User: How does an antibody grip a β-sheet face where arginines, a lysine and acidic side chains crowd around a small hydrophobic patch? The target is a MaoC/PaaZ C-terminal domain-containing protein from Actinomycetes.

Target sequence: MTHGATGLGSYEAWAELQAGTVLPSVTLEVTEQTVILVPVSTWDLFPGHHSPAYARSQGQPDMYLNTIALQGFVDRAITDHLGPDAWVRRRKIAMVDSVYPGDEIRGTATILAVRRGGESVEVDATVEVSTDRGVAVRAESTTHRYRSQ

Starting Fv: VH: DVQLQESGPSLVKPSQTLSLTCSVTGDSVTDDTWSWIRKFPGNRLEYMGYVDSDGDINYNPSLKSRISITRDTSKNQYYLDLNSVTTEDTATYYCANDDDDYWGQGTLVTVSA VL: DIVLTQSPATLSVTPGNSVSLSCRASQSVDLAVHWYQQKSHESPRLLIKFASRTLSGIPSRFSGSGSGTDFTLSINSVETEDFGMYFCQQSLDDHETFGGGTKLEIK

Here is the predicted structure of the unmutated complex.
Amino acid sequence: MTHGATGLGSYEAWAELQAGTVLPSVTLEVTEQTVILVPVSTWDLFPGHHSPAYARSQGQPDMYLNTIALQGFVDRAITDHLGPDAWVRRRKIAMVDSVYPGDEIRGTATILAVRRGGESVEVDATVEVSTDRGVAVRAESTTHRYRSQ
Amino acid sequence: DVQLQESGPSLVKPSQTLSLTCSVTGDSVTDDTWSWIRKFPGNRLEYMGYVDSDGDINYNPSLKSRISITRDTSKNQYYLDLNSVTTEDTATYYCANDDDDYWGQGTLVTVSA
Amino acid sequence: DIVLTQSPATLSVTPGNSVSLSCRASQSVDLAVHWYQQKSHESPRLLIKFASRTLSGIPSRFSGSGSGTDFTLSINSVETEDFGMYFCQQSLDDHETFGGGTKLEIK
């Protein structure tokens, strides 16, 4: 691994993206800790995200990731490749299936449009998050970056 | 089910302000992007602008000097004001959500002396 | 401004036949083209986003293709409820624009 910005995009990398490009996938092993930490730290105390017994009583096989955690992973599918100096202006997310401890999730972004302003670049993308059971999340995002931020 | 309904005057005089309301039911106006689109006689469509879930606004540049889009979260409504109208602003005005999968019925506004 | 030119302006077709509607942009709009249907006395209905992504509930006979400047809406085996106006729209640029429309009518 090179210096901390390696694999992280510059403004120029954002500006040079092409529509149709599929970004390399990002992955995450989901653990019980993964599932619990985000909802606890964000005041989402719904028991389905931290009590396997409660989740099973509601027909789920286990406790599962909350929407906030999945939104963050969707954003990583773009920002891990293009750098952290991005602002997600819009995100539309559809939950198709749940994600449980023991799953590996894979996020893949496809670039749909690149808008190049004089001092900024904005990128539309679709992101698909999958497990070994299939698609868990479908998302669209619009991500914005200013030059010299 | 999400439903959108336009309301406002059907006749406006030149130089006045056209003011329309879109009432949203089945969703919160803070949970989506909401837009105004108009259809002129002769079937030409024009995207006028939108307000996003954060309350940020984007206007069609050709209208920027005379358009205002606002929302009222307590009434679950958003609004169009178009200043200084002329007969060329005669159109059917539609409100719609971000994915454009929910549209209002449209309201015909005639600008005539 | 990005101009979208739709052709033909009118397309007459016998139900059951397949058609293709063209939308050409004056400059590249990447994949940011969307297709709408508007039947008489109805509001527009979004059929396809980003050139080829069909919305939920849209019949499978509708499909879209293209990128850059040339885009196509295809209707495989036109049905009588398909007659009406079809518009393309680009969202690449701050000044979002529509094409002039193609009227699909019975032959």
């Amino acid at each position: 691994m090179t210096h901390g910005a390696t694999g992280l995009g510059s403004y120029e990398a954002w500006a040079e993206l092409q529509a149709g490009t599929v970004l390399p996938s990002v992955t995450l092993e989901v653990t019980e800790q993964t599932v619990i930490l985000v909802p606890v730290s964000t005041w989402d105390l719904f028991p389905g995200h931290h009590s396997p017994a409660y989740a099973r009583s509601q027909g789920q096989p286990d406790m599962y990731l909350n929407t906030i955690a999945l939104q963050g992973f969707v954003d990583r599918a773009i920002t891990d490749h293009l750098g952290p100096d991005a602002w997600v202006r819009r995100r539309k997310i559809a939950m198709v299936d749940s994600v449980y401890p023991g799953d590996e999730i894979r996020g893949t972004a496809t670039i749909l449009a690149v808008r190049r302003g004089g001092e900024s670049v904005e990128v539309d993308a679709t992101v698909e998050v999958s497990t070994d059971r299939g698609v868990a999340v479908r998302a669209e995002s619009t991500t914005h970056r200013y030059r010299s931020q | 089910d999400v439903q959108l309904q336009e309301s406002g005057p059907s006749l406006v005089k030149p130089s006045q302000t056209l003011s329309l309301t879109c009432s949203v039911t089945g969703d919160s106006v803070t949970d989506d992007t909401w837009s105004w689109i108009r259809k002129f006689p002769g079937n030409r469509l024009e995207y006028m602008g939108y307000v996003d879930s954060d309350g940020d606004i984007n206007y069609n540049p050709s209208l920027k000097s005379r358009i205002s889009i606002t929302r009222d979260t307590s009434k679950n409504q958003y609004y169009l004001d178009l200043n200084s109208v002329t007969t060329e602003d005669t159109a059917t005005y539609y409100c719609a959500n971000d994915d454009d999968d929910y549209w209002g019925q449209g309201t015909l506004v005639t600008v005539s002396a | 401004d990005i101009v979208l030119t739709q052709s033909p302006a009118t397309l007459s077709v016998t139900p059951g036949n397949s058609v293709s509607l063209s939308c050409r942009a004056s400059q590249s709009v990447d994949l940011a083209v969307h297709w709408y249907q508007q039947k008489s006395h109805e509001s527009p209905r979004l059929l396809i986003k980003f050139a080829s992504r069909t919305l939920s509930g849209i019949p499978s006979r509708f499909s879209g293709s293209g990128s850059g400047t040339d885009f196509t809406l295809s209707i495989n085996s036109v049905e009588t409820e398909d007659f009406g106006m079809y518009f393309c729209q680009q969202s690449l640029d701050d000044h979002e624009t529509f094409g002039g429309g193609t009227k699909l009518e019975i032959k």

Expert: It has to accommodate the charges while covering nonpolar surface. The structures and binding changes here are all predicted, not measured. Binder residues carry HC or LC for heavy or light chain, numbered sequentially along each, and unprefixed residues are the target's.

At the start, HC D98 and HC D99 form salt bridges with R90 and K92, respectively, and LC K49 pairs with E140. LC L31 and LC F50 both lie against L112.

User: Does HC D99E with LC F50M weaken or strengthen binding?

Expert: It greatly weakens predicted binding, so the starting design stays. HC D99 pairs with K92, and LC F50 covers L112 and D124. The variant cannot be placed reliably, leaving it unclear whether the longer acid or the missing ring is responsible.

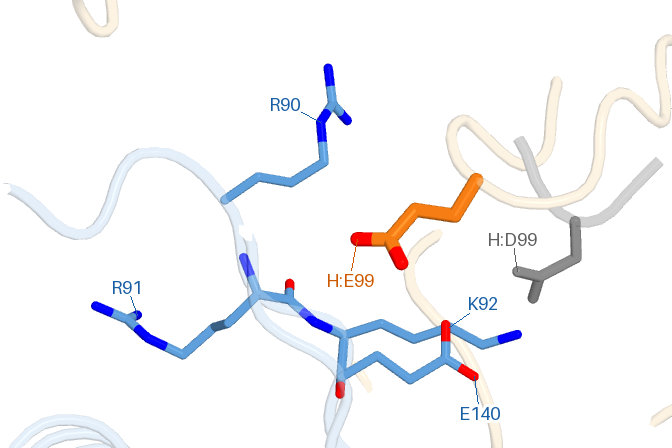
HC D99E is shown near R90, K92 and E140, with the old side chain gray, the new one orange and target residues blue. Here and below, any dashes link polar atoms that lie close in one sampled model; some don't hold up in repeat predictions, and the text doesn't count them.

User: Does LC D30Q with LC E96R leave binding unchanged?

Expert: No, predicted binding goes up, and both substitutions are kept. LC Q30 retains the contact with A19 and the hydrogen bond to the V114 backbone but leaves A113, while LC L31 loses its backbone hydrogen bond with L112. LC position 96 has no stable target contact before or after. The pair removes two negative charges, but the contacts don't explain the gain.

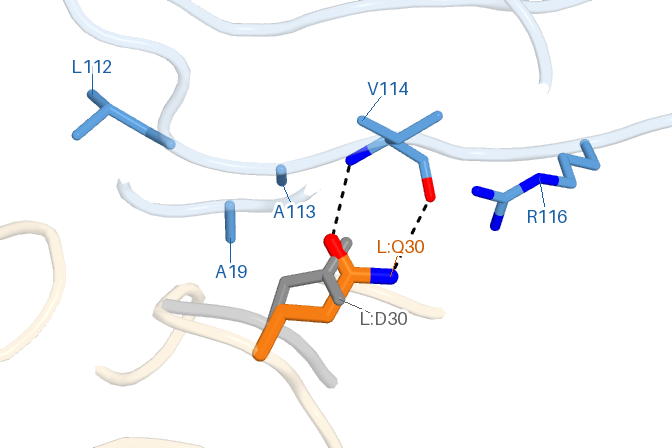
LC D30Q is shown with target residues A19, A113 and V114.

User: So if I introduce HC D101Y and LC L31P, does binding go down?

Expert: Yes, it is predicted to drop sharply, and neither is kept. HC D101 only grazes K92, whereas LC L31 rests on A19 and L112. No dependable complex emerges for the variant. Proline may distort the first light-chain loop, though the tyrosine could also contribute.

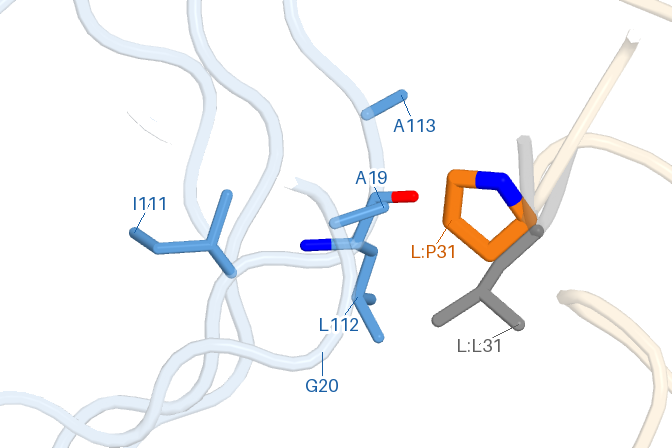
LC L31P is laid onto the earlier design's pose beside A19, G20 and L112.

User: Does HC D54F with LC R53M compromise recognition of the target?

Expert: No, predicted recognition improves, making this the best design so far. HC D54 hardly reaches R89, but the phenylalanine lies against it, plausibly because an aromatic face suits arginine's flat, charged group. LC M53 contacts E140, where the old arginine touched L112 and T126. Either substitution could supply the gain, which comes despite LC K49 now sitting near the like-charged K92.

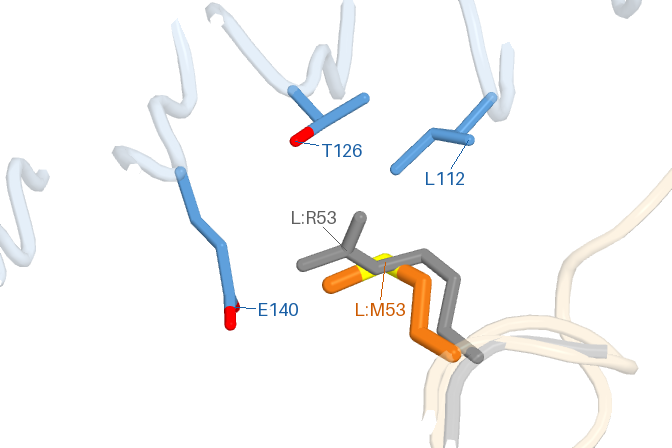
LC R53M is shown with target residues L112, T126 and E140.

User: Is the variant with HC D99K and LC K49V a poorer binder than the best design so far?

Expert: Yes, a poorer binder in the prediction, so it is set aside. HC K99 still touches K92 but lacks the aspartate's salt bridges to R90 and K92. In the framework, LC V49 only brushes E140, which the lysine paired with. Losing charge pairs on both chains is a likely cause.

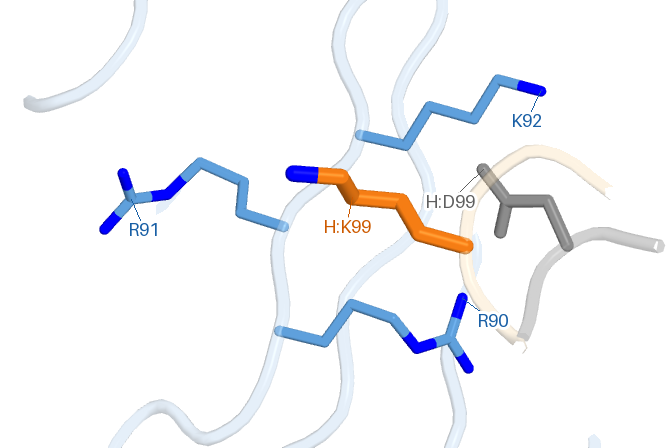
HC D99K is shown with target residues R90, R91 and K92.

User: Classify the effect of HC D99Q with LC L92N on binding as increased, decreased or unchanged.

Expert: Decreased, by a large predicted margin, and both are dropped. HC Q99 trades the bridges to R90 and K92 for glancing contact with R90 and D124. LC N92, like the leucine, merely skims A113, V114 and R115, and HC T33 gains a hydrogen bond to R89. Lost charge pairing with little to replace it may matter, as may the added polarity in the third light-chain loop.

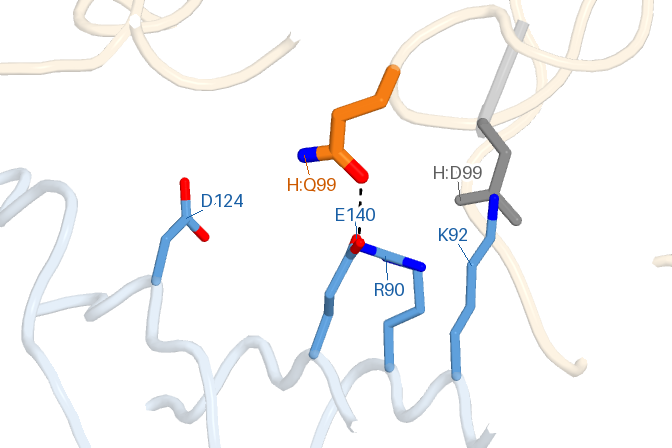
HC D99Q is shown with target residues R90, K92 and D124.

User: Does HC D99R with LC L31Y weaken or strengthen binding?

Expert: Neither; predicted binding is about steady, and the best design so far stays. HC R99 gives up the salt bridges and lies against the like-charged R90. LC Y31 keeps A19 and L112, adds G20 and restores the backbone hydrogen bond with L112. HC D98 also gains a backbone hydrogen bond to R90, and HC D100 meets K92. These gains may offset the charge reversal.

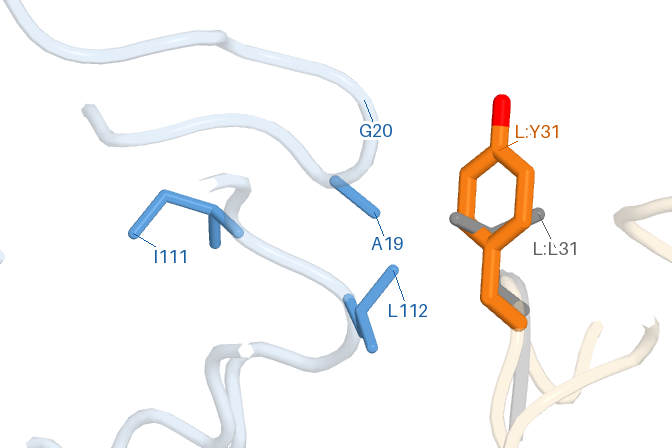
LC L31Y is shown with target residues A19, G20 and L112.

User: Does LC F50L with LC D94E leave binding unchanged?

Expert: No, computed binding falls steeply, so neither is adopted. The variant has no trustworthy bound arrangement to inspect. Since LC D94 has no lasting target contact while LC F50 covers L112 and D124, losing the ring is the likelier cause.

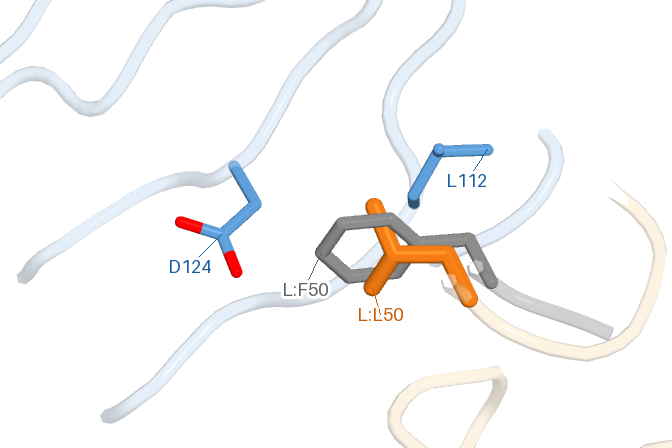
LC F50L is shown with target residues L112 and D124.

User: So if I introduce HC D52E and LC F50W, does binding go down?

Expert: No, it is expected to hold roughly steady, and the pair is not carried forward. HC E52 preserves the salt bridge to R89. LC W50 still covers L112 and D124 and adds a hydrogen bond to E140, suggesting another aromatic can serve here. At R115, contact from LC L92 appears while the backbone hydrogen bond from LC S91 disappears.

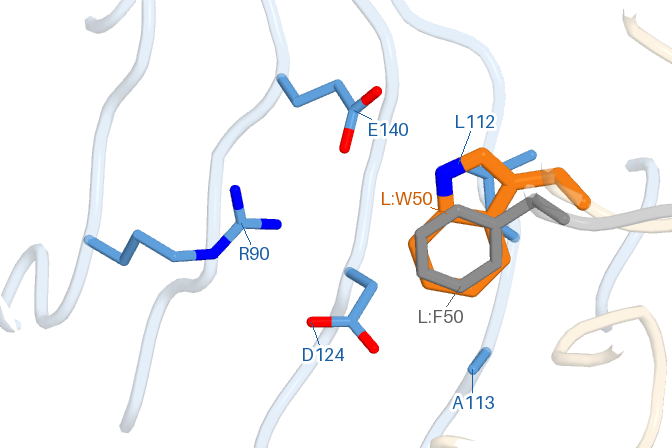
LC F50W is shown with target residues L112, D124 and E140.

User: Does HC D101I with LC Q30D compromise recognition?

Expert: No, modelled recognition is essentially unaffected, and neither is kept. The isoleucine loses the salt bridge that HC D101 makes with K92 in this design and finds no stable partner. LC D30 regains A113 while holding A19 and the V114 backbone. Unless the effects cancel, neither that bridge nor the glutamine seems essential.

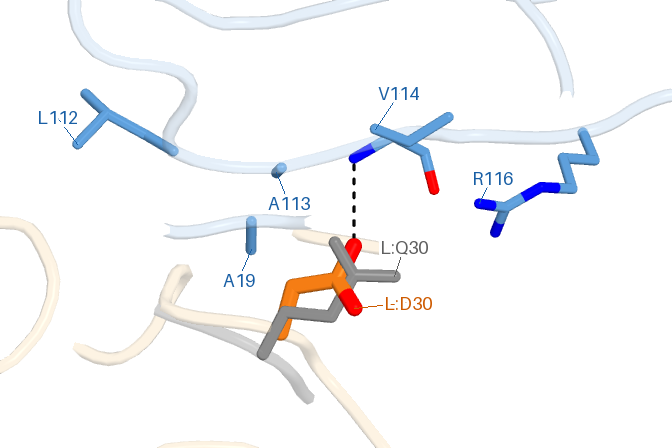
LC Q30D is shown with target residues A19, A113 and V114.

User: Is the variant with HC D52W and LC Q30W a poorer binder than the best design so far?

Expert: Yes, it is predicted to be far poorer and is discarded. The binder shifts: HC W52 abandons the R89 salt bridge for R115, R116, G117 and E122, while LC W30 loses the V114 hydrogen bond and spreads over A19, G20, T110 and L112. HC F54 moves from R89 to H144 and Y146, LC L31 leaves A19, and LC S91 loses its bond to R115. The bulky rings apparently find new contacts at the expense of a better fit.

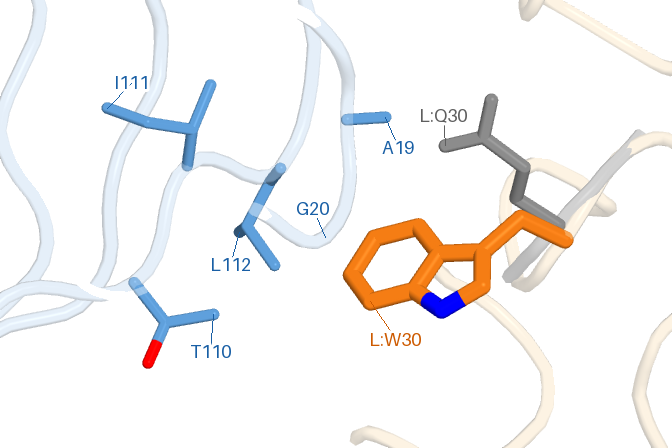
LC Q30W is shown near A19, G20, T110 and L112, with the old binder laid onto the new pose.

User: How would you classify binding with LC L92V and LC D94F: increased, decreased or unchanged?

Expert: Increased in the prediction, and both are carried forward. LC V92, like the leucine, only skims the target. LC F94, however, replaces an unengaged aspartate with a ring against R115, R116, G117, E122 and H144. That added coverage probably helps, though it is not tested alone. Meanwhile HC D32 gains a salt bridge to R90 as HC D99 loses its own.

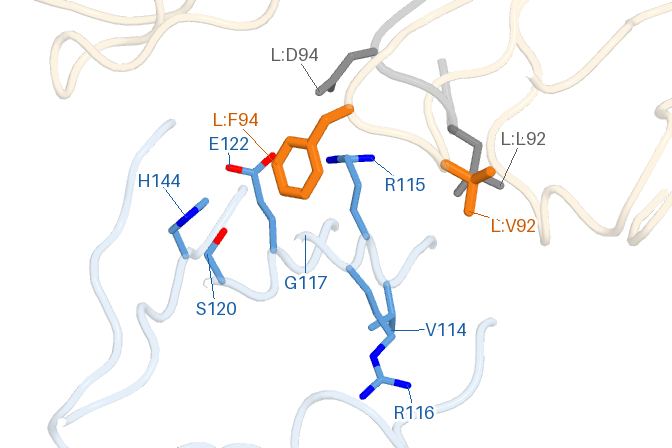
LC D94F and LC L92V are shown with V114, R115, R116, G117, E122 and H144.

User: Does HC D99Q, now with LC T54S, weaken or strengthen binding?

Expert: Neither; computed binding stays about level, so the design is unchanged. HC D99 now only grazes R90, and the glutamine lies against that arginine with a hydrogen bond. LC position 54 has no lasting contact either way. HC D56 gains a bridge to R89, while HC D100 nears E140 and LC R96 nears R115, both like-charge pairings. Glutamine may be tolerated this time because the aspartate has no bridge to lose, although the accompanying substitution also differs.

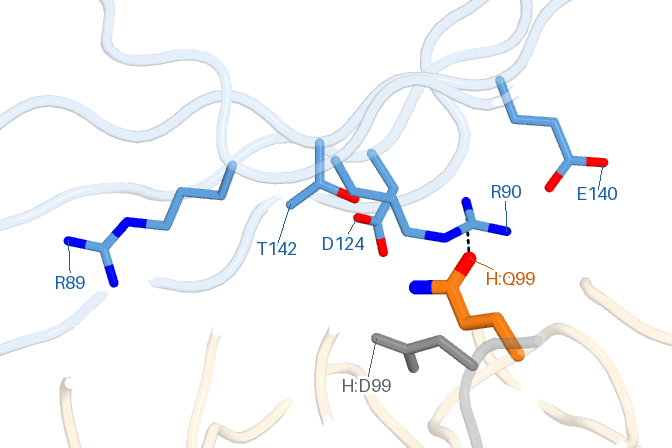
HC D99Q is shown with target residues R89, R90, D124 and E140.

User: Does LC F50R with LC F94T leave binding unchanged?

Expert: No, predicted binding goes far down, and both phenylalanines stay. The variant removes one ring from L112 and D124 and another from the patch around R115, and no convincing complex results. Lost aromatic packing is a reasonable explanation, but the two effects cannot be separated.

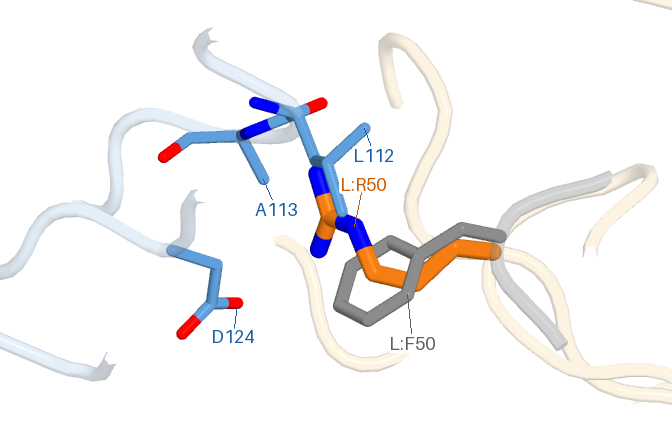
LC F50R is laid onto the earlier design's pose beside L112, A113 and D124.

User: So if I introduce LC L31F and LC V92I, does binding go down?

Expert: No, it holds about steady in the prediction, and neither is adopted. LC F31 keeps A19 and L112 and recovers the backbone hydrogen bond with L112. LC I92 settles against A113, whereas valine only brushes V114 and R115. The extra contacts bring no clear benefit.

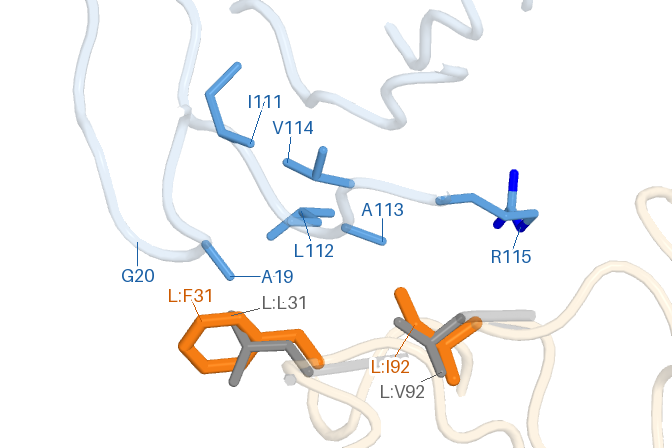
LC L31F and LC V92I are shown with A19, L112, A113, V114 and R115.

User: Which design is best overall, and what does this target want?

Expert: The best carries HC D54F with LC D30Q, LC R53M, LC L92V, LC D94F and LC E96R. It is predicted to bind far better than the start, with moderate confidence in the modelled interface.

Final sequence: VH: DVQLQESGPSLVKPSQTLSLTCSVTGDSVTDDTWSWIRKFPGNRLEYMGYVDSFGDINYNPSLKSRISITRDTSKNQYYLDLNSVTTEDTATYYCANDDDDYWGQGTLVTVSA VL: DIVLTQSPATLSVTPGNSVSLSCRASQSVQLAVHWYQQKSHESPRLLIKFASMTLSGIPSRFSGSGSGTDFTLSINSVETEDFGMYFCQQSVDFHRTFGGGTKLEIK

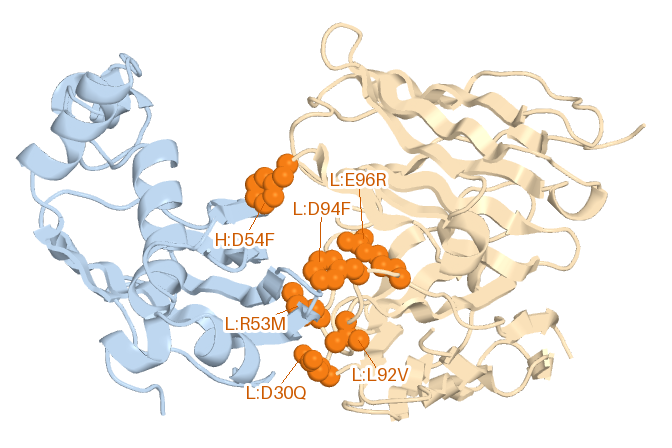
The final complex is shown with the target pale blue, the binder pale orange and side chains that differ from the start as orange spheres.

The predictions favor aromatic rings at three places: LC 50 over L112 and D124, LC 94 against R115, E122 and their neighbours, and HC 54, which in the final model meets W87, R89, H144 and Y146. Complementary charges accompany them, with HC D32 and HC D100 bridging to R90 and K92, and LC K49 to E140. LC 31 suits leucine or an aromatic on A19 and L112, and LC 30 suits glutamine or aspartate bonding to the V114 backbone.

Because substitutions come in pairs, each preference is an inference. The predictions disfavor variants with a nonaromatic LC 50, proline at LC 31, tryptophans at both HC 52 and LC 30, or several salt bridges removed with little to replace them.